Swapping nanobody side chains against a Chryseobacterium lipocalin-like protein

The nanobody covered a surface of the Chryseobacterium lipocalin-like domain-containing protein where a helical stretch met several strands, with hydrophobic side chains among charged ones. CDR3 supplied the main starting contacts. All structures and binding outcomes here were computed, and none was measured.

Target sequence: MKNIFLCSGILICLSFSEFQKNEFLGNWNIIDSYNIEETGVKEIALHSMIKKKITEQRSQIIFTADSIMIKQNDIISDRSKVRDLRKINRDSLVFKFDDHIASFRLKNNRTGILTVDKKAVFHIEK

Starting nanobody: QVQLVESGGGLVQAGGSLRLSCGASGTTSTFTLMGWYRQASGKQRELVASIFSNGSTNYADSVKGRFTISRDNAKNTVYLQMNSLKPEDTAVYYCKALRLTWLVLTSYWGQGTQVTVSS

Predicted starting complex, target first:
């Protein structure tokens, strides 16, 4: 009833808290990846090589309370803070990291799709 | 912001030579693949040559033996030496670079430089 008055600052905290404590956080195994609208024969070959290395290196996307990371062969290969986090609906987030824009959509409680720059698509699972 | 800037285009007689350069700015990262594409008037853009960061090269059949691609990773620059030019080589030449970060392959294009080979 009066939660809106107390929630003007709390709405940001609740969204951040929900992100921190829900099914978006954790280590996500990359089970498939591809690029939308990819173009040349060389780019297709490079994507095939990337897909193979993702599997061989047991690649993971990691979400923490404020960061996103790539882990390959148990080594962090990329790390950035998450910025401009917005919840689009119950199962979807949009945010920025490094020089990228991403959307993360849960398909169910253990699987999801991360799309980067509306182009690179990662199918991920816990 | 990553920018690619081509230079070295112009008008040359058949049998002549030109050297194209493409410098990248806005990043210190090495590009996984850099290359040159060309588009003649009324035609689709086609690959001319590409070079991996490790120096491995690939060429279109139509330019093998005449064109040489090279790169300077420290300067983030790619070069195309074009020898024995033919009127059929007339096109706008575009630099392309591919960067791999975050398991994301991002492509960048230059604005193009005109090469005209007169008979």
């Amino acid at each position: 009833m009066k939660n809106i008055f107390l929630c003007s600052g709390i709405l940001i905290c609740l969204s951040f808290s929900e992100f921190q404590k829900n099914e978006f956080l954790g280590n996500w195994n990359i089970i498939d990846s591809y690029n939308i609208e990819e173009t040349g024969v060389k780019e297709i070959a490079l994507h095939s090589m990337i897909k193979k290395k993702i599997t061989e290196q047991r690649s993971q996307i990691i979400f923490t309370a404020d960061s996103i990371m790539i882990k390959q062969n148990d080594i962090i290969s990329d790390r950035s803070k998450v910025r401009d986090l917005r919840k689009i609906n119950r199962d979807s987030l949009v945010f920025k990291f490094d020089d990228h824009i991403a959307s993360f959509r849960l398909k169910n409680n253990r699987t999801g799709i991360l799309t980067v720059d509306k182009k690179a698509v990662f199918h991920i699972e816990k | 912001q990553v920018q690619l800037v081509e230079s070295g285009g112009g008008l040359v007689q058949a049998g002549g030579s030109l050297r194209l350069s493409c410098g990248a700015s806005g990043t210190t990262s090495t590009f996984t693949l850099m290359g040159w594409y060309r588009q003649a008037s009324g035609k689709q853009r086609e690959l001319v040559a590409s070079i991996f960061s490790n120096g491995s090269t690939n060429y279109a059949d139509s330019v093998k033996g005449r064109f040489t691609i090279s790169r300077d990773n420290a300067k983030n620059t790619v070069y195309l030496q074009m020898n024995s030019l033919k009127p059929e080589d007339t096109a706008v030449y575009y630099c392309k670079a591919l960067r791999l970060t975050w398991l994301v392959l991002t492509s960048y294009w230059g604005q193009g430089t005109q090469v005209t080979v007169s008979s």

Numbering runs sequentially along each chain, not by an antibody scheme. Every swap was made in the incumbent, the best nanobody so far.

1. The swap was N to D at position 58 in CDR2, where asparagine had grazed target K42. The predicted outcome was a gain, making this the incumbent. D58 formed a salt bridge with that lysine, the likely benefit, and binder L33 also settled against it.

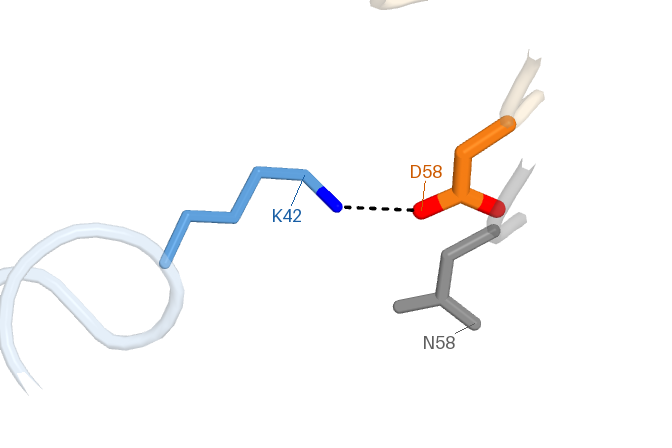
N to D at position 58 beside target K42, with the old side chain gray, the new one orange and target residues blue. Dashes in these pictures mark polar contacts in a single prediction; only those that persist from model to model count as bonds in the text.

2. Four CDR3 swaps came together: L to F at position 98, T to R at 101, W to F at 102 and V to I at 104. On the target, leucine had touched E43, threonine had brushed D78 and H100, tryptophan had covered the strands around I70 and F97, and valine had met V116, A120 and F122. The modelled interface was likely better, and all four were kept. R101 paired with target D78 and D98, while F98 and I104 reached more surface and F102 held most of tryptophan's site. Any of these could have helped.

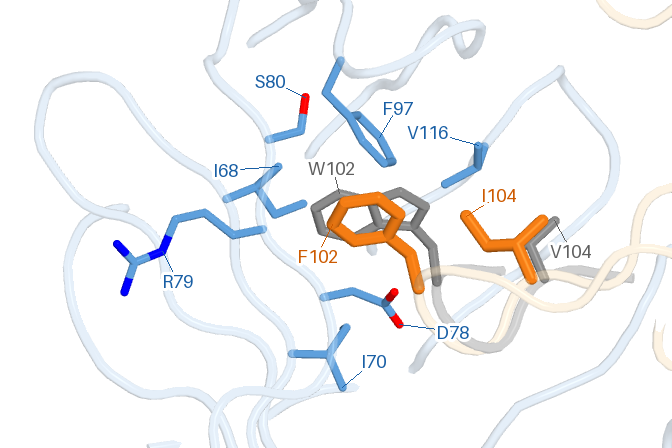
W to F at 102 and V to I at 104, with target I68, I70, F97 and V116.

3. This step changed L to M at position 33, R to F at 101, L to Y at 103 and I to Y at 104. The old residues had respectively met target K42 and L46, bridged D78 and D98, and shared the hydrophobic patch around F122. The computed verdict was strongly unfavorable. No reliable binding pose emerged, so crowding by the tyrosines and loss of the arginine's charge were only guesses at the cause.

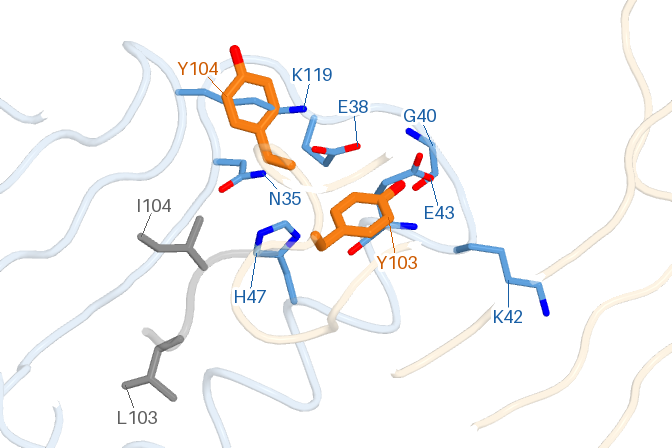
L to Y at 103 and I to Y at 104, laid onto the incumbent's pose, with target K42, E43, H47 and K119.

4. CDR1 received T to I at position 32 and L to E at 33. Threonine had skimmed target L46, and leucine had rested on K42 and L46. The target was predicted to find this a tighter partner, and it became the incumbent. I32 packed against target L46, while E33 took over the K42 salt bridge from binder D58. Both matches made chemical sense, but neither was isolated.

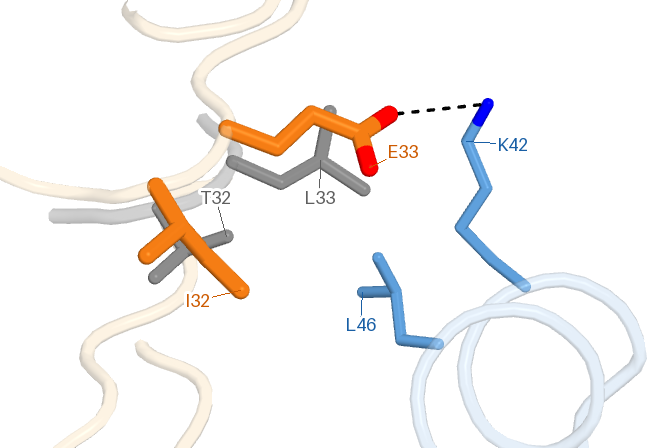
T to I at 32 and L to E at 33, with target K42 and L46.

5. The swaps were F to S at position 52, L to I at 100, R to G at 101 and L to A at 105. The three hydrophobic residues had together covered target L46, H47 and I50, and arginine had bridged D78 and D98. This variant was predicted to bind far worse. I100 still met target I50, but G101 lost both bridges, and S52 and A105 largely let go of the helix. Too much side chain had probably been removed.

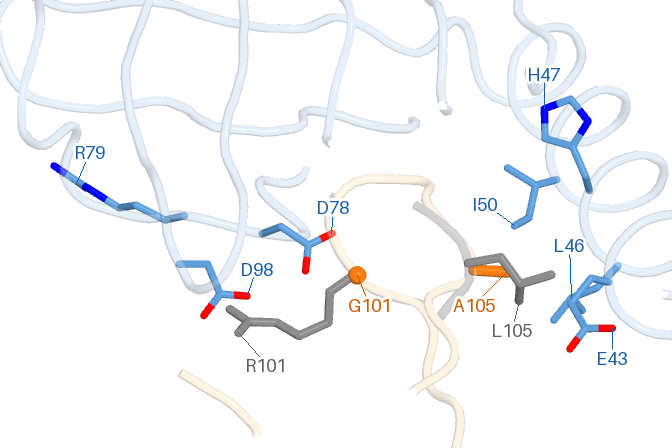
L to A at 105 and R to G at 101, with target L46, I50, D78 and D98.

6. Next came I to T at position 32, which had leaned on target L46, and D to I at 58, by then only brushing target K42. Against the incumbent, the predicted outcome was a large loss. Neither replacement held a contact, suggesting that the packing, the negative charge near the lysine, or both had mattered.

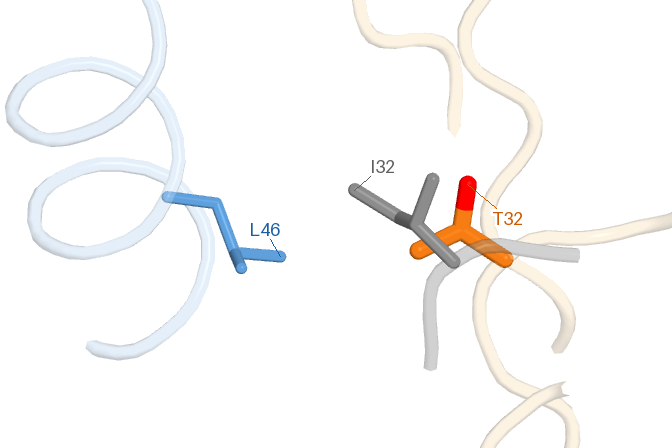
I to T at 32 beside target L46.

7. This step paired F to Y at position 98 with I to L at 104. Phenylalanine had lain across target K42, E43 and L46, and isoleucine against H100, V116, A120 and F122. The computed interface was likely worse than the incumbent's. Y98 added a hydrogen bond to target E43 and L104 traded target A120 for F97. Binder R99 lost its bridges to target D98 and D99, perhaps outweighing the new bond.

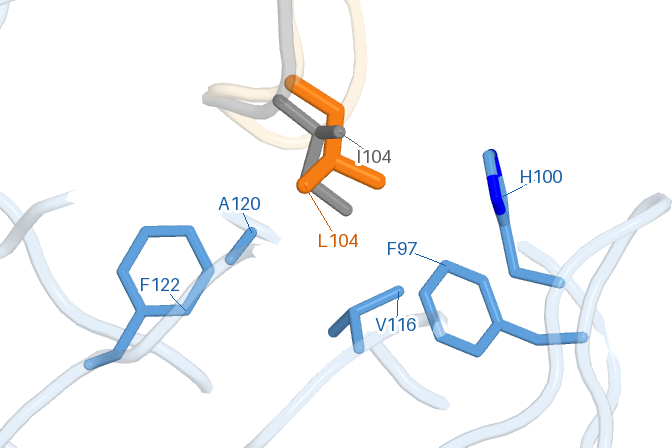
I to L at 104 among target F97, H100, V116, A120 and F122.

8. The swap was L to D at position 100, where leucine had touched target I50. The predicted verdict was neutral, so the incumbent stayed. Aspartate kept that contact and bridged to target K53. The ion pair may only have repaid the cost of giving up a hydrophobic side chain.

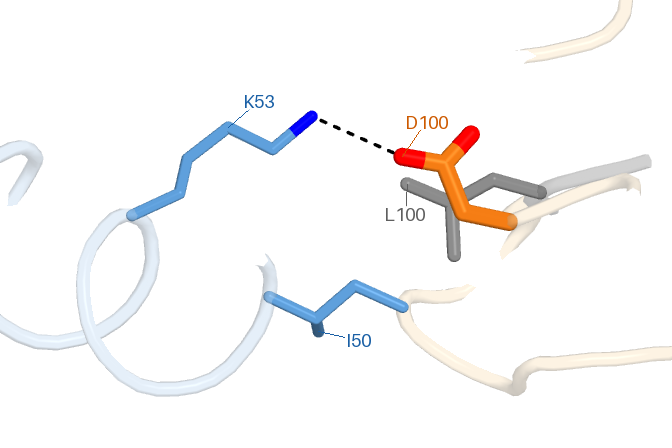
L to D at 100 with target I50 and K53.

9. S to D at position 29 altered a CDR1 residue with no lasting target contact. The target was expected to find this an essentially unchanged partner, and it was not kept. D29 also engaged nothing, which probably explained the indifference.

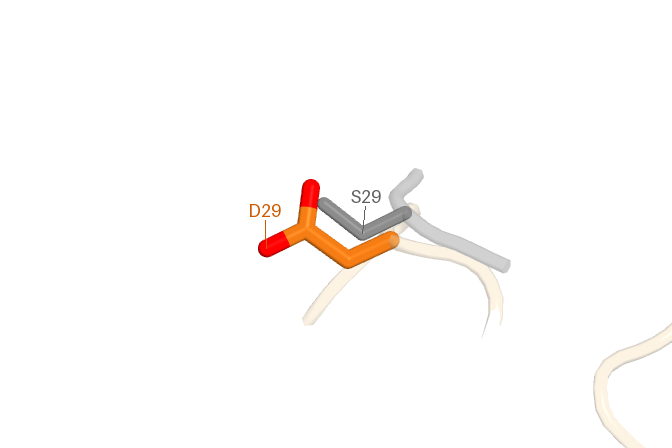
S to D at 29, with no target residue near enough to draw.

10. The swaps were T to G at position 30, E to D at 33, F to S at 52 and G to L at 55. Glutamate had bridged target K42 and phenylalanine had touched L46, while the others had no steady partner. In the model this variant bound about the same, leaving the incumbent in place. D33 preserved the bridge and S52 lost its contact, suggesting that the ring at 52 was dispensable.

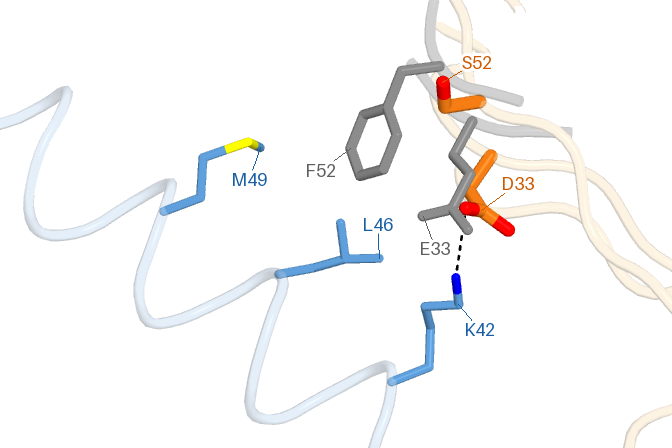
E to D at 33 and F to S at 52, with target K42, L46 and M49.

11. This step combined F to S at position 52, G to L at 55, L to D at 100 and T to D at 106. On the target, phenylalanine had met L46, glycine nothing, leucine I50 and threonine, faintly, H100. The predicted outcome was a gain, and all four were carried forward. Binder D100 bridged target K53, D106 hydrogen-bonded to target H100 despite the nearby target acids D99 and D117, and binder D58 regained its bridge. The other three swaps had appeared in neutral steps, so D106 was a plausible contributor, though never tested alone.

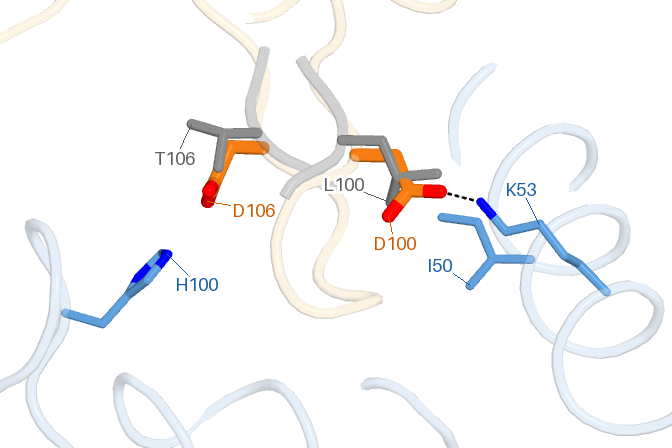
L to D at 100 and T to D at 106, with target I50, K53 and H100.

12. I to P at position 32 replaced a side chain resting on target L46. The modelled interface was likely worse than the incumbent's. Proline made no stable contact, which supported a role for isoleucine's packing, although it may also have constrained the loop.

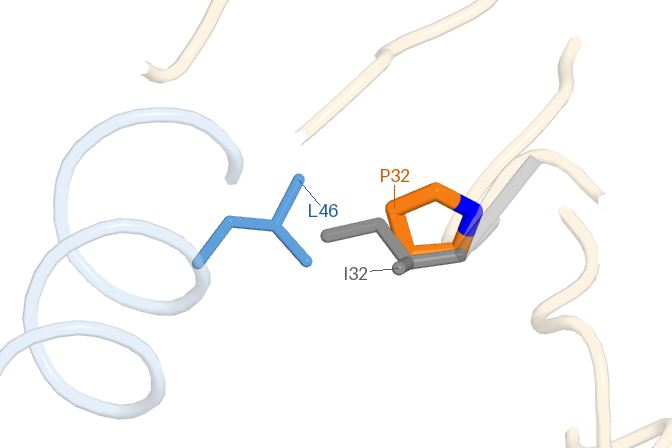
I to P at 32 beside target L46.

13. CDR3 received F to I at position 98, R to K at 99, R to Y at 101 and F to Y at 102. The phenylalanines had covered helix and strands, and the arginines had bridged target D78, D98 and D99. The computed verdict was strongly unfavorable. Both tyrosines made hydrogen bonds, including to target S80, but K99 found no partner and I98 lost target K42. The new bonds probably could not replace the lost salt bridges.

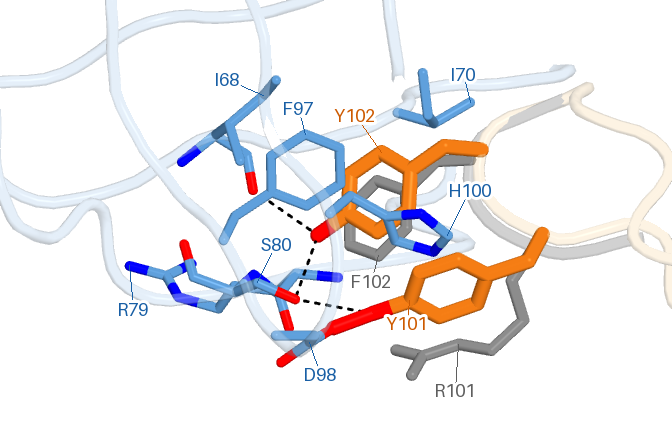
R to Y at 101 and F to Y at 102, with target I68, R79, S80, D98 and H100.

14. The swaps were T to G at position 30, I to V at 32, F to Y at 98 and S to A at 107. Only isoleucine and phenylalanine had engaged the target, both around L46. The predicted result was a looser partner. V32 scarcely reached that leucine, and Y98 again bonded to target E43 while binder R99 lost target D99. Binder D58 and D106 also lost their polar links, so the cost may have been shared.

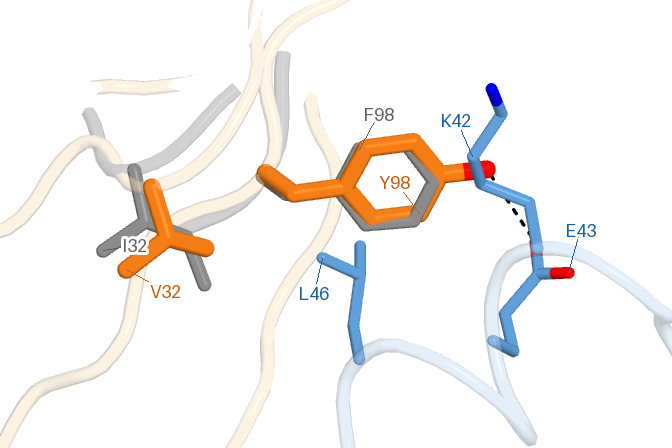
F to Y at 98 and I to V at 32, with target K42, E43 and L46.

15. This step changed D to Y at position 58, K to R at 96, D to E at 100 and F to W at 102. The first three had bridged target K42, E43 and K53 respectively, and phenylalanine had lain on the strands. The variant was predicted to bind worse. R96 and E100 kept their bridges and W102 occupied the same site, but Y58 disengaged and binder R99 lost target D98. Those missing ion pairs were a possible cause.

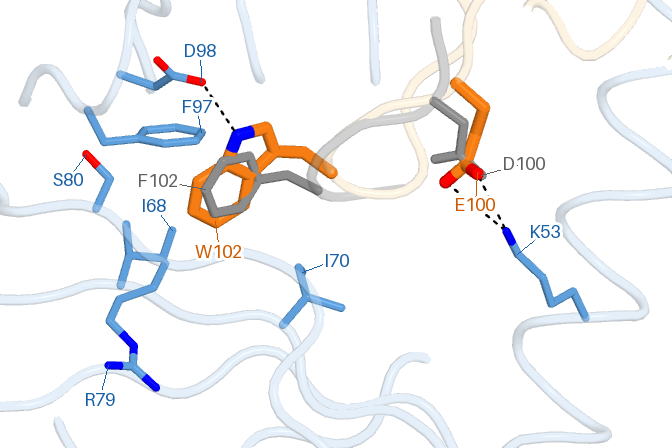
F to W at 102 and D to E at 100, with target K53, I68, I70, F97 and D98.

16. The swap was K to Y at position 96, where lysine had bridged target E43. Against the incumbent, the predicted outcome was a large loss. Y96 merely grazed target K42, and binder D58 lost its bridge there too. This single swap suggested that a positive charge at 96 supported the surrounding contacts, though the ring's bulk may also have hurt.

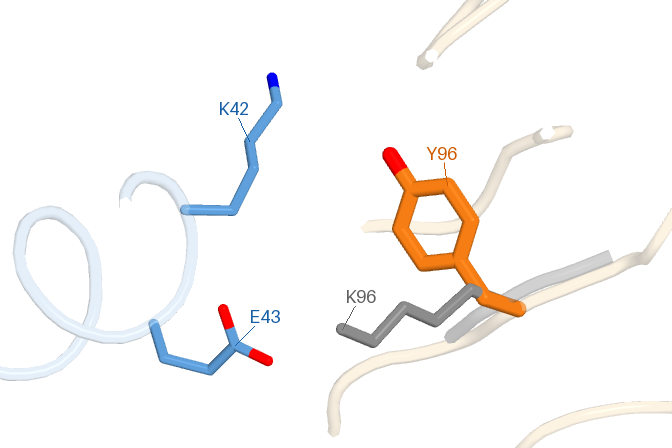
K to Y at 96 with target K42 and E43.

The best design overall came from step 11. It was predicted to bind far better than the start, with a confidently modelled interface.

Final nanobody: QVQLVESGGGLVQAGGSLRLSCGASGTTSTFIEMGWYRQASGKQRELVASISSNLSTDYADSVKGRFTISRDNAKNTVYLQMNSLKPEDTAVYYCKAFRDRFLILDSYWGQGTQVTVSS

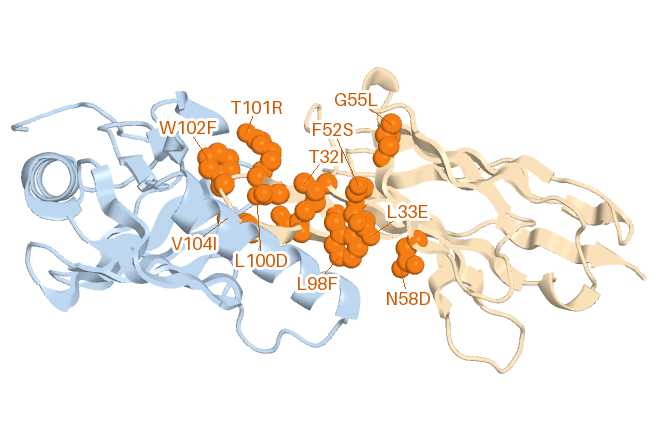
The final complex, with the target pale blue, the binder pale orange and side chains that differ from the start as orange spheres.

The predictions favored a hydrophobic core of binder F102, L103 and I104 against the target's strands, with I32, F98 and L105 around target L46. They also favored complementary charges: acids at binder 33 and 58 for target K42, a base at 96 for target E43, and arginines at 99 and 101 for target D78, D98 and D99. Aspartates at binder 100 and 106, facing target K53 and H100, gained only as part of a combination.

The clearest swaps to avoid were proline at 32 and tyrosine at 96. Designs that shortened 32 or 105, removed the arginines, or put tyrosines into the core were also disfavored, though always alongside other swaps. Extra hydrogen bonds did not rescue predicted binding when salt bridges and packing were given up.